The target is an XRE family transcriptional regulator from Actinomycetes.

Target sequence: MNERLRRSMHRAGHDIASLAEAVGVSSKSVERWLTGSAPYPRTRFKVAALVGMDEGYLWPDSVDGASLAGAEIVSIYPRRNDVPGDLWTDLLRSTERNVDLLAFAGLFLTEEHSEWLPTLARKADGDVRVRLLLGDPDGIQLAARDTEYRICGGVAGRVSAVLSYYKNDMPDSVEIRLHDTPLYNSIYRFDDDIVINTHAYGLLAAYTPTMHIRRMDGAYFNTYLESFERVWGASRAVERDAR

Starting nanobody (VHH), numbered sequentially along the chain: QVQLVESGGGLVQAGGSLRLSCAASGRISSNNPMGWYRQAPGKQRELVAAIFSPEYTQYGDFVKGRFTISRGNAKNTVYLQMNSLSVEDTAVYYCAAADPSARYAEIQSGKGIDYWGQGTQVTVSS

The two are predicted to dock like this:
């Protein structure tokens, strides 16, 4: 059973008959694809386009590992400021299991998206595990980034503001830790979706490349999640008042 | 109070498989790192496997892909699937759990473990 194809058809509003008609094949061909056979390449491309997914997502065994990794890339934005504002809130609203954030500050989330804090609090009050991994305001690496930007204390000030928002407004279940790493990438994970903001020397995060990755059997999602876990495991917890 | 109860140990021939289970009671959730350690007679207790999240696990070097740690549908249960067992795997296997705030290096060393089970014996015969 090809569950990825079946779910993708359902999401796109196709049943066996409607997909077969749109592709130009028999309904029996679609039934065979659902039971495990793969269409040959031209037909795979057409089916993928009709259901809005990549061929590598639908038929991971029919493509090599480089194609699987490429299929994990949902979108590339030249700058973080080019990411549609509703993407951040849509990803958060759809989250059912995990929110993991790694940044120095991530101030734009708390200040540019009025629904961010209330929605995150509702998710944390539910079953969603929320991990916030922020730069240590007293850390060596954050100070180095301030020097790189030629702004005295600017990044530290942003972190202090963000910490105030999260410490005061989030349920006790939200885990907050501080890291002292160079932050080669900011990581914003929502279940099986991850948004990566890559650092480029001397450029503010708002103006550097950003990539939206969706988890598959490729290496991209897992590489950044492992990087998050390594930073998380070495970081220190922030003390919060008992309530 | 937290209790960790291991099961699934026993005698197995070399090359065989065993599955250990650990049920946690009390205030243990999926946010608590959990793991398995082992101690052979005359040796120090060593990490076998730890699970920090559904997507992040670590294994002792001697495991070499033979063992798999997982967490069950009940968030307070962990399993250790052990395949291709050899005589060198004979030991008492302990379930362990740590506070969510523990650093991973502390868990790897065993120093950050807050709760230990009583242990279950695994014996591999040649």
């Amino acid at each position: 059973m090809n569950e990825r194809l079946r779910r993708s058809m359902h999401r796109a509003g196709h049943d066996i008959a409607s997909l077969a008609e749109a592709v130009g094949v028999s309904s029996k061909s679609v039934e065979r694809w659902l039971t495990g056979s793969a269409p040959y390449p031209r037909t795979r491309f057409k089916v993928a386009a009709l259901v809005g997914m990549d061929e590598g997502y639908l038929w991971p065994d029919s493509v090599d590992g480089a194609s699987l990794a490429g299929a994990e890339i949902v979108s590339i934005y030249p700058r973080r400021n080019d990411v549609p504002g509703d993407l951040w809130t849509d990803l958060l609203r759809s989250t059912e299991r995990n929110v993991d954030l790694l940044a120095f500050a991530g101030l734009f989330l708390t200040e540019e998206h009025s629904e961010w804090l209330p929605t995150l609090a509702r998710k944390a009050d539910g079953d969603v595990r929320v991990r916030l991994l922020l730069g240590d305001p007293d850390g060596i690496q954050l100070a180095a980034r301030d020097t790189e930007y030629r702004i005295c204390g600017g990044v530290a000030g942003r972190v202090s503001a963000v910490l105030s928002y999260y410490k005061n407004d989030m349920p006790d279940s939200v885990e907050i830790r501080l890291h002292d790493t160079p932050l080669y990438n900011s990581i914003y994970r929502f279940d099986d979706d991850i948004v990566i903001n890559t650092h480029a020397y001397g450029l503010l995060a708002a103006y550097t490349p950003t990539m939206h990755i969706r988890r598959m059997d490729g290496a991209y999602f897992n590489t950044y999640l492992e990087s998050f876990e390594r930073v998380w495991g070495a970081s220190r917890a922030v003390e919060r008042d008992a309530r | 109070q937290v209790q960790l109860v291991e099961s699934g140990g026993g005698l197995v021939q070399a090359g065989g498989s065993l599955r250990l289970s650990c049920a946690a009671s009390g205030r243990i959730s999926s946010n608590n790192p959990m793991g398995w350690y082992r101690q052979a007679p005359g040796k120090q207790r060593e990490l076998v496997a730890a699970i920090f999240s559904p997507e992040y696990t670590q294994y002792g070097d001697f495991v070499k892909g033979r063992f798999t740690i997982s967490r069950g549908n009940a968030k307070n249960t962990v399993y250790l699937q052990m395949n291709s067992l050899s005589v060198e795997d004979t030991a008492v296997y302990y379930c362990a759990a740590a506070d969510p705030s523990a650093r991973y290096a502390e868990i790897q060393s065993g120093k950050g473990i807050d709760y230990w089970g009583q242990g279950t014996q695994v014996t591999v015969s040649s």

All structures and binding outcomes here are computed predictions, not measurements.

Were the binder to take on p.Ala102Thr/p.Tyr104Gln, the predicted result would be a large loss of binding. In CDR3 of the starting design, which is the first parent, the Ala102 backbone hydrogen-bonds to target Arg177. Binder Tyr104 hydrogen-bonds to target Glu229, lies against Trp232 and Gly233, and pairs its backbone with that of Gly233. The variant cannot be placed reliably on the target. Losing the aromatic ring is a plausible cause, but the two mutations are not separated here.

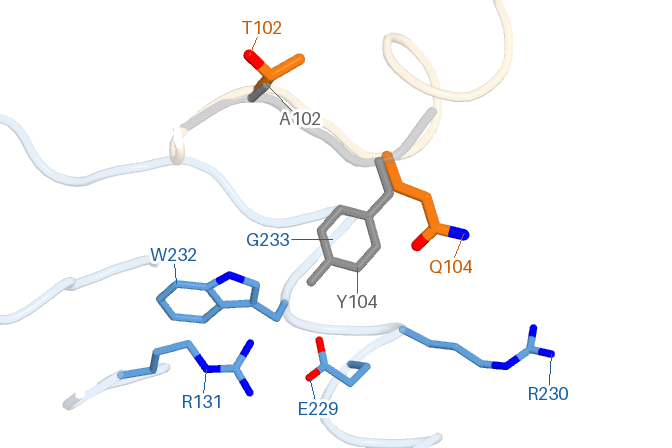
Close-up of p.Ala102Thr/p.Tyr104Gln laid onto the parent's pose, with old side chains gray, new ones orange and target residues, including Glu229, Trp232 and Gly233, blue. Dashes in these pictures mark polar contacts in a single prediction; the text goes by what most predictions agree on, which may be fewer bonds.

In the presence of p.Asn31Tyr, predicted binding appears greatly diminished. The parent's Asn31, in CDR1, rests against target Arg129 and hydrogen-bonds to it. With tyrosine, no dependable binding mode emerges, which suggests that a bulky ring cannot stand in for the compact amide beside this arginine.

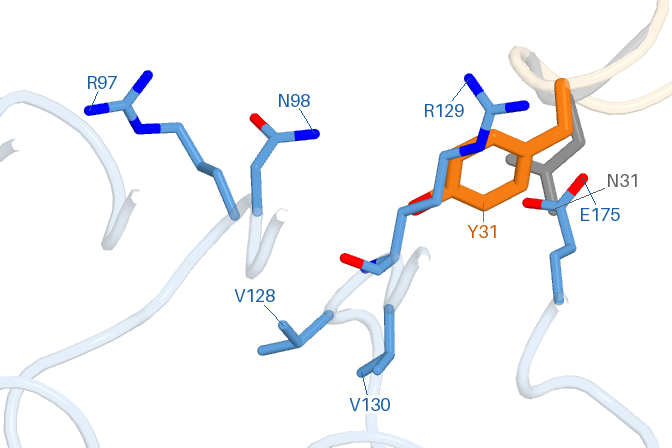
p.Asn31Tyr laid onto the parent's pose, near target Arg97, Arg129 and Glu175.

For p.Tyr56Arg against this target, the prediction is strongly unfavorable. Tyr56 in CDR2 lies against Glu229 on a target helix, whereas the arginine variant has no well-defined position on the target. Although arginine could in principle pair with glutamate, the site may depend more on a flat packing surface than on an opposite charge.

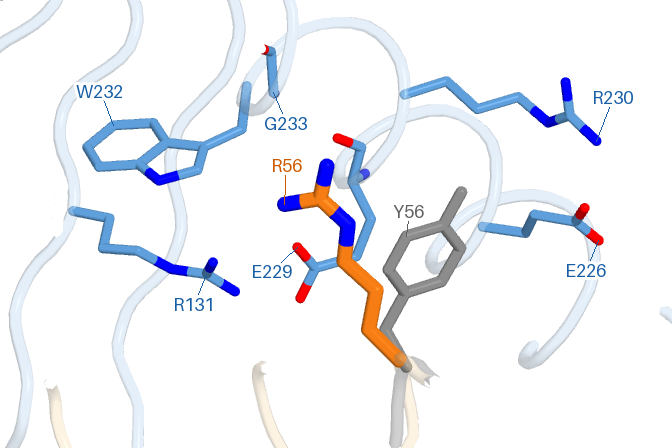
p.Tyr56Arg laid onto the parent's pose, near target Arg131, Glu226, Glu229 and Arg230.

Adding p.Pro54Asp/p.Thr57Ser would be expected to improve binding. Neither CDR2 position holds a consistent target contact before or after, and the only new feature, binder Glu55 approaching the similarly charged target Asp192, does not explain a gain. Replacing proline may relax the loop, or an extra negative charge may suit the arginine-rich surface, but neither mutation can be credited alone. This variant becomes the parent.

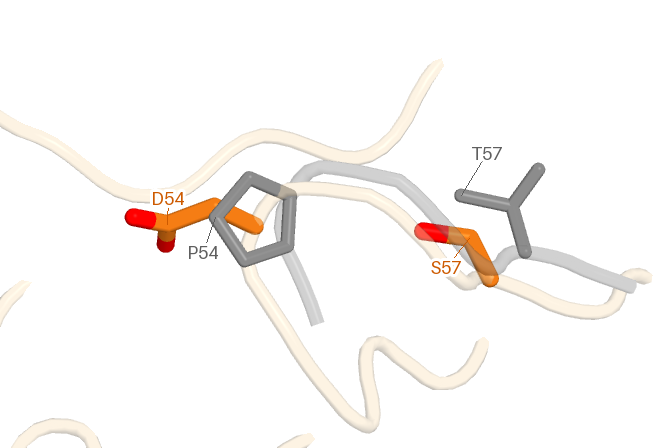
p.Pro54Asp/p.Thr57Ser, with no target residue close enough to be drawn.

With p.Ser53Asp present, modelled binding is much weaker. Ser53 in CDR2 hydrogen-bonds to target Glu229, and the variant does not settle into a reliable complex. A serine hydroxyl can donate a hydrogen bond to a carboxylate. Aspartate cannot normally do so, and probably adds both crowding and charge repulsion.

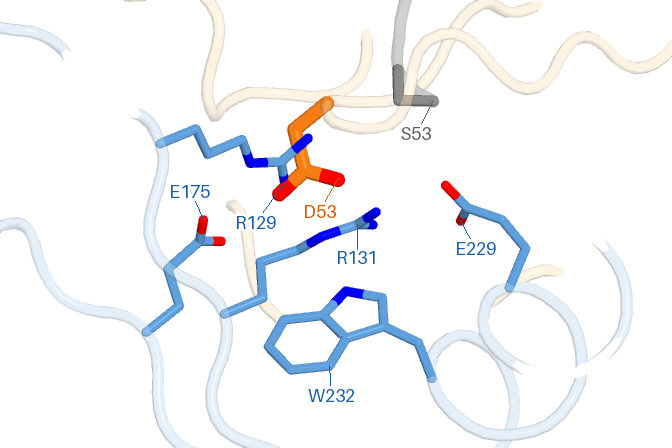
p.Ser53Asp laid onto the parent's pose, near target Arg129, Arg131 and Glu229.

The computed effect of p.Tyr104Leu is strongly unfavorable. The parent's Tyr104 engages target Glu229, Trp232 and Gly233, while the leucine variant's placement is uncertain. This single mutation shows that the position matters in its own right. Hydrophobicity alone seems insufficient, since leucine has neither a flat ring to lay against the helix nor a hydroxyl for the glutamate.

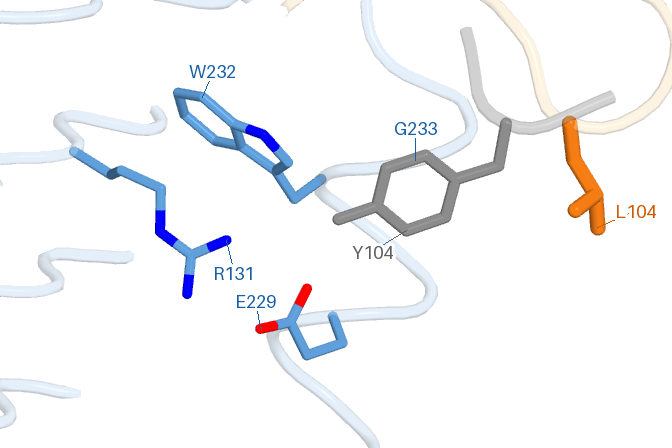
p.Tyr104Leu laid onto the parent's pose, near target Glu229, Trp232 and Gly233.

Were the binder to carry p.Gln108Leu, predicted binding would improve. This CDR3 position makes no lasting contact with the target as either glutamine or leucine, so the contacts do not explain the result. An indirect effect on the loop's shape is possible. Leu108 joins Asp54 and Ser57 in the parent.

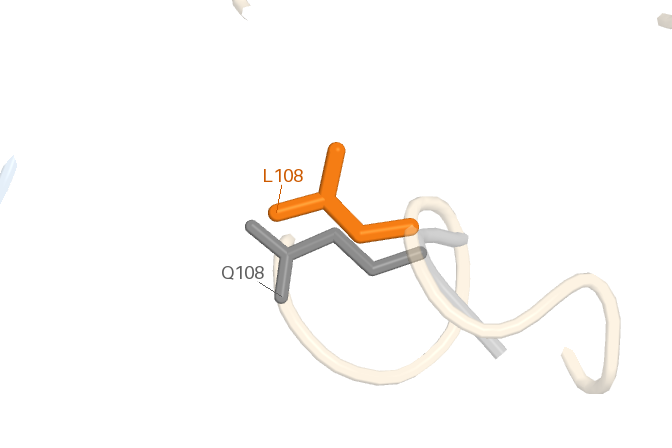
p.Gln108Leu, with no target residue near enough to be shown.

In the presence of p.Ser30Arg, modelled binding appears enhanced. Ser30 in CDR1 only grazes target Arg129. The longer arginine hydrogen-bonds to the backbones of target loop residues Arg97 and Asp127, and lies against Arg97. Backbone carbonyls are good partners for a guanidinium group, and these bonds apparently outweigh the closeness of like charges. Elsewhere, binder Asn31 gains a backbone hydrogen bond to target Arg129, and binder Glu55 is no longer close to target Asp192. Arg30 is carried forward.

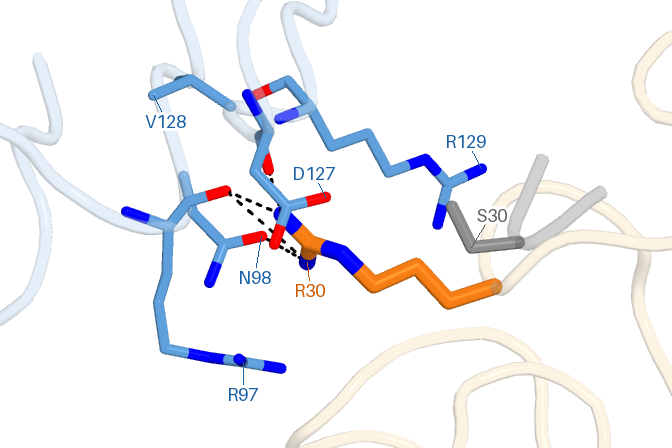
p.Ser30Arg beside target Arg97, Asp127 and Arg129.

For p.Ser101Ala/p.Arg103His, the prediction is strongly unfavorable. In the current parent, Ser101 of CDR3 only brushes target Arg177 and Ala237, and alanine does the same. Binder Arg103 hydrogen-bonds to the backbone of target Ala234, while histidine bonds to that of Ser235. The larger differences lie elsewhere: binder Asn31 and Phe52 lose their backbone hydrogen bonds to target Arg129, as does binder Ala102 to target Arg177. The pair may shift how all three loops sit, though each mutation's share is unknown.

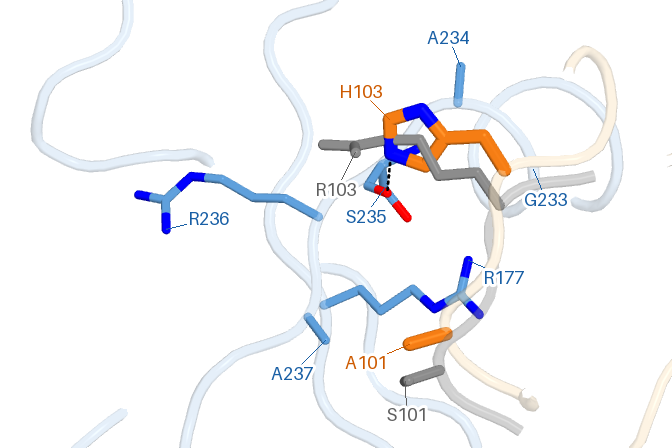
p.Ser101Ala/p.Arg103His beside target Arg177, Ala234, Ser235 and Ala237.

Taking on p.Ser101Trp would be expected to cause a large loss of binding. The light contact of binder Ser101 with target Arg177 and Ala237 gives way to a complex that cannot be modelled with confidence. A light contact need not mean spare room, and the large indole may disturb the neighboring binder residues Pro100 and Ala102, whose backbones hold target Arg177.

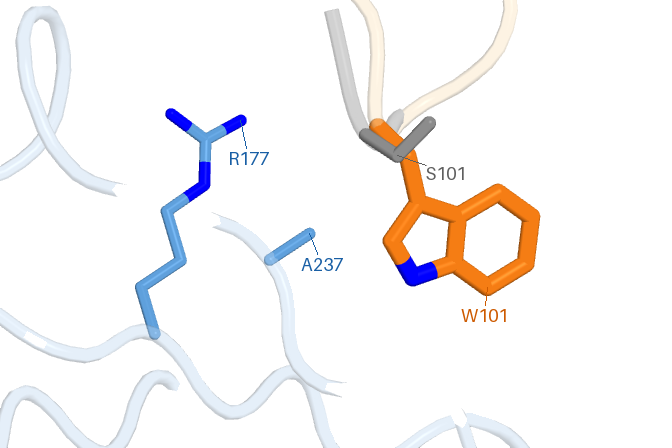
p.Ser101Trp laid onto the parent's pose, near target Arg177 and Ala237.

With p.Tyr104His in place, predicted binding appears diminished. Histidine keeps the backbone pairing and packing with target Gly233, but loses the hydrogen bond to Glu229 and the contact with Trp232. Binder Glu55 also comes close to the like charge of target Glu229. The penalty is milder than for leucine, suggesting that a small aromatic ring does part of tyrosine's job but lacks its reach.

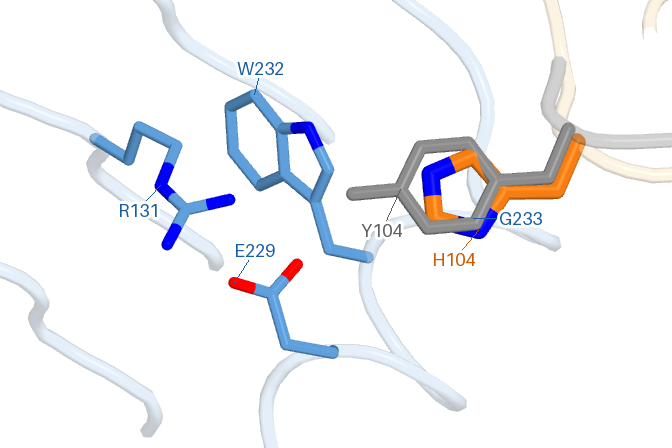
p.Tyr104His beside target Glu229, Trp232 and Gly233.

Against this target, p.Phe52Tyr/p.Asp54Trp is computed to be highly unfavorable. In the parent's CDR2, the Phe52 backbone hydrogen-bonds to target Arg129. Binder Asp54, which had no consistent partner when introduced, now forms a salt bridge with target Arg97 and a hydrogen bond with Asn98. The variant yields no trustworthy arrangement. Tryptophan cannot supply that salt bridge, but the added hydroxyl at binder position 52 may also contribute.

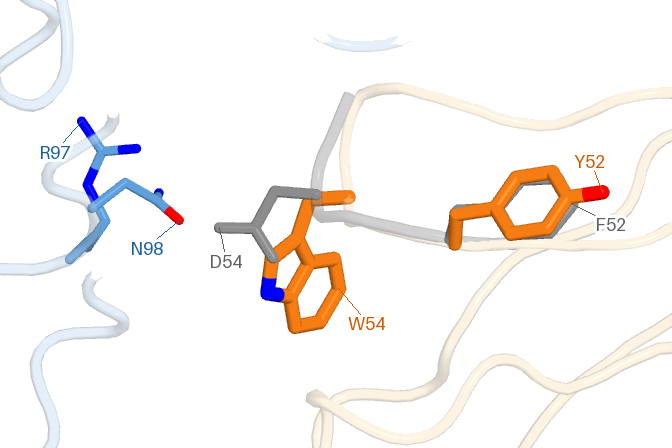
p.Phe52Tyr/p.Asp54Trp with target Arg97 and Asn98.

Were the binder to acquire p.Asn31Ile/p.Tyr56Phe, predicted binding would fall sharply. Ile31 keeps the backbone hydrogen bond to target Arg129 and still rests against Arg129 and Glu175, but the side-chain hydrogen bond is gone. Binder Phe56 lies against target Glu229 as tyrosine does, and binder Glu55 again nears target Asp192. Packing is thus largely preserved, so the missing amide, the missing hydroxyl or both may account for the loss.

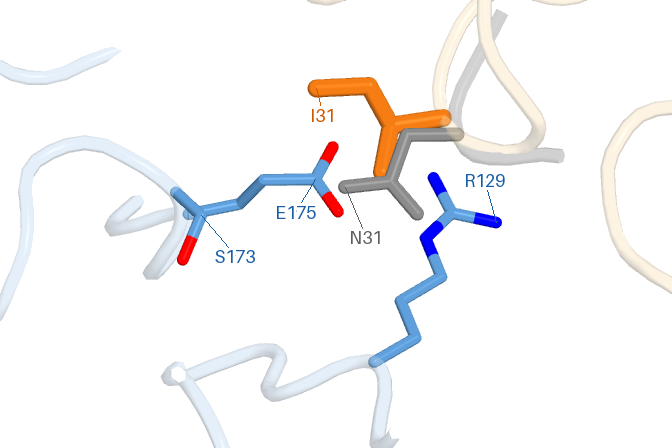
p.Asn31Ile beside target Arg129, Ser173 and Glu175.

In the presence of p.Ser53Gln, computed binding appears greatly reduced. The parent has a hydrogen bond from Ser53 to target Glu229, while the variant has no convincing fit. Glutamine is neutral and can donate hydrogen bonds, so charge cannot explain both this result and the one for aspartate. The position probably needs a side chain as small as serine.

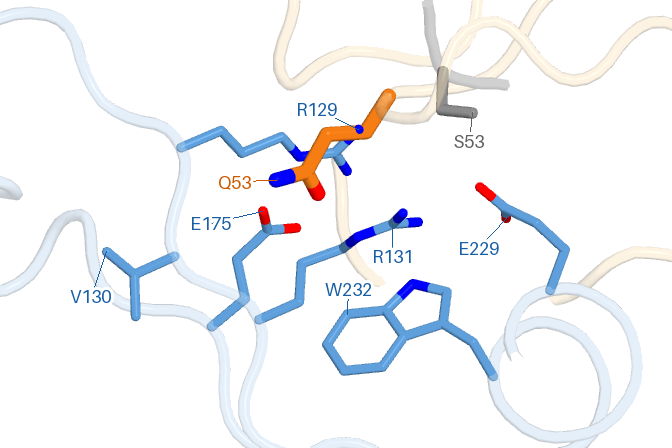
p.Ser53Gln laid onto the parent's pose, near target Arg131, Glu175, Glu229 and Trp232.

For p.Arg30Ser/p.Ser101Glu, the predicted effect is strongly unfavorable. The variant removes the arginine that reaches target Arg97 and Asp127, puts a carboxylate where serine skims target Arg177 and Ala237, and cannot be positioned reliably. Earlier parents form a defined complex with Ser30, which hints that Glu101 is poorly accommodated despite the nearby positive charge, although it is not tested alone.

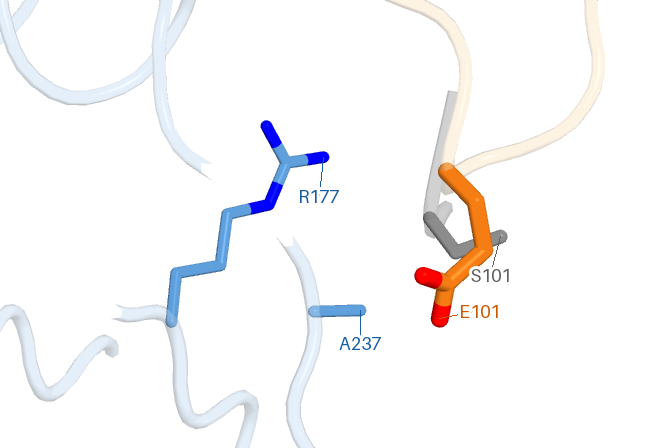
p.Ser101Glu with target Arg177 and Ala237.

The best design overall carries p.Ser30Arg/p.Pro54Asp/p.Thr57Ser/p.Gln108Leu. It is predicted to bind far better than the starting nanobody, and its interface is modelled with confidence.

Final sequence: QVQLVESGGGLVQAGGSLRLSCAASGRISRNNPMGWYRQAPGKQRELVAAIFSDEYSQYGDFVKGRFTISRGNAKNTVYLQMNSLSVEDTAVYYCAAADPSARYAEILSGKGIDYWGQGTQVTVSS

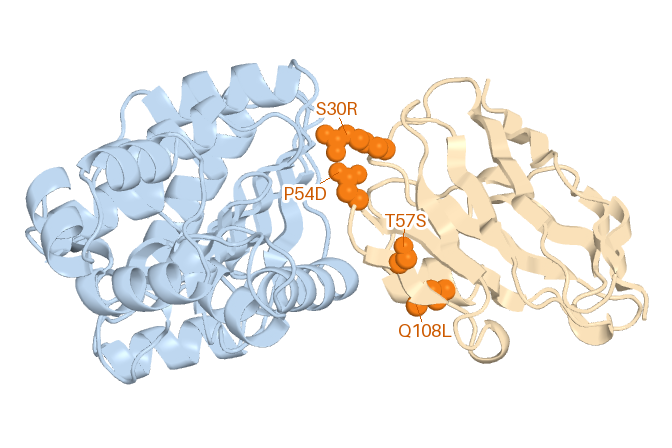
The whole final complex, with the target pale blue, the binder pale orange and the side chains that differ from the start as orange spheres.

The predictions favor a binder that meets the target's arginines with polar groups and covers the helix around Glu229 with aromatic rings. In CDR1, that means a long hydrogen-bond donor, Arg30, for the target backbone at Arg97 and Asp127, and a compact amide, Asn31, for target Arg129. In CDR2, they favor the small hydroxyl of Ser53 and the ring of Tyr56 against target Glu229, with acidic Asp54 facing target Arg97 and Glu55 facing target Arg189 and Arg215. In CDR3, Tyr104 is preferred over every replacement tried, probably because it offers both a ring and a hydroxyl. Leu108 is also favored, without an evident contact.

The modelled interface further relies on backbone hydrogen bonds from binder Phe52 to target Arg129 and from binder Pro100 and Ala102 to target Arg177, while binder Arg103 reaches the target backbone at Ala234. The predictions argue against enlarging binder Ser53 or Ser101, placing a bulky ring at position 31 or arginine at 56, and stripping polar groups from the interface even when packing is preserved.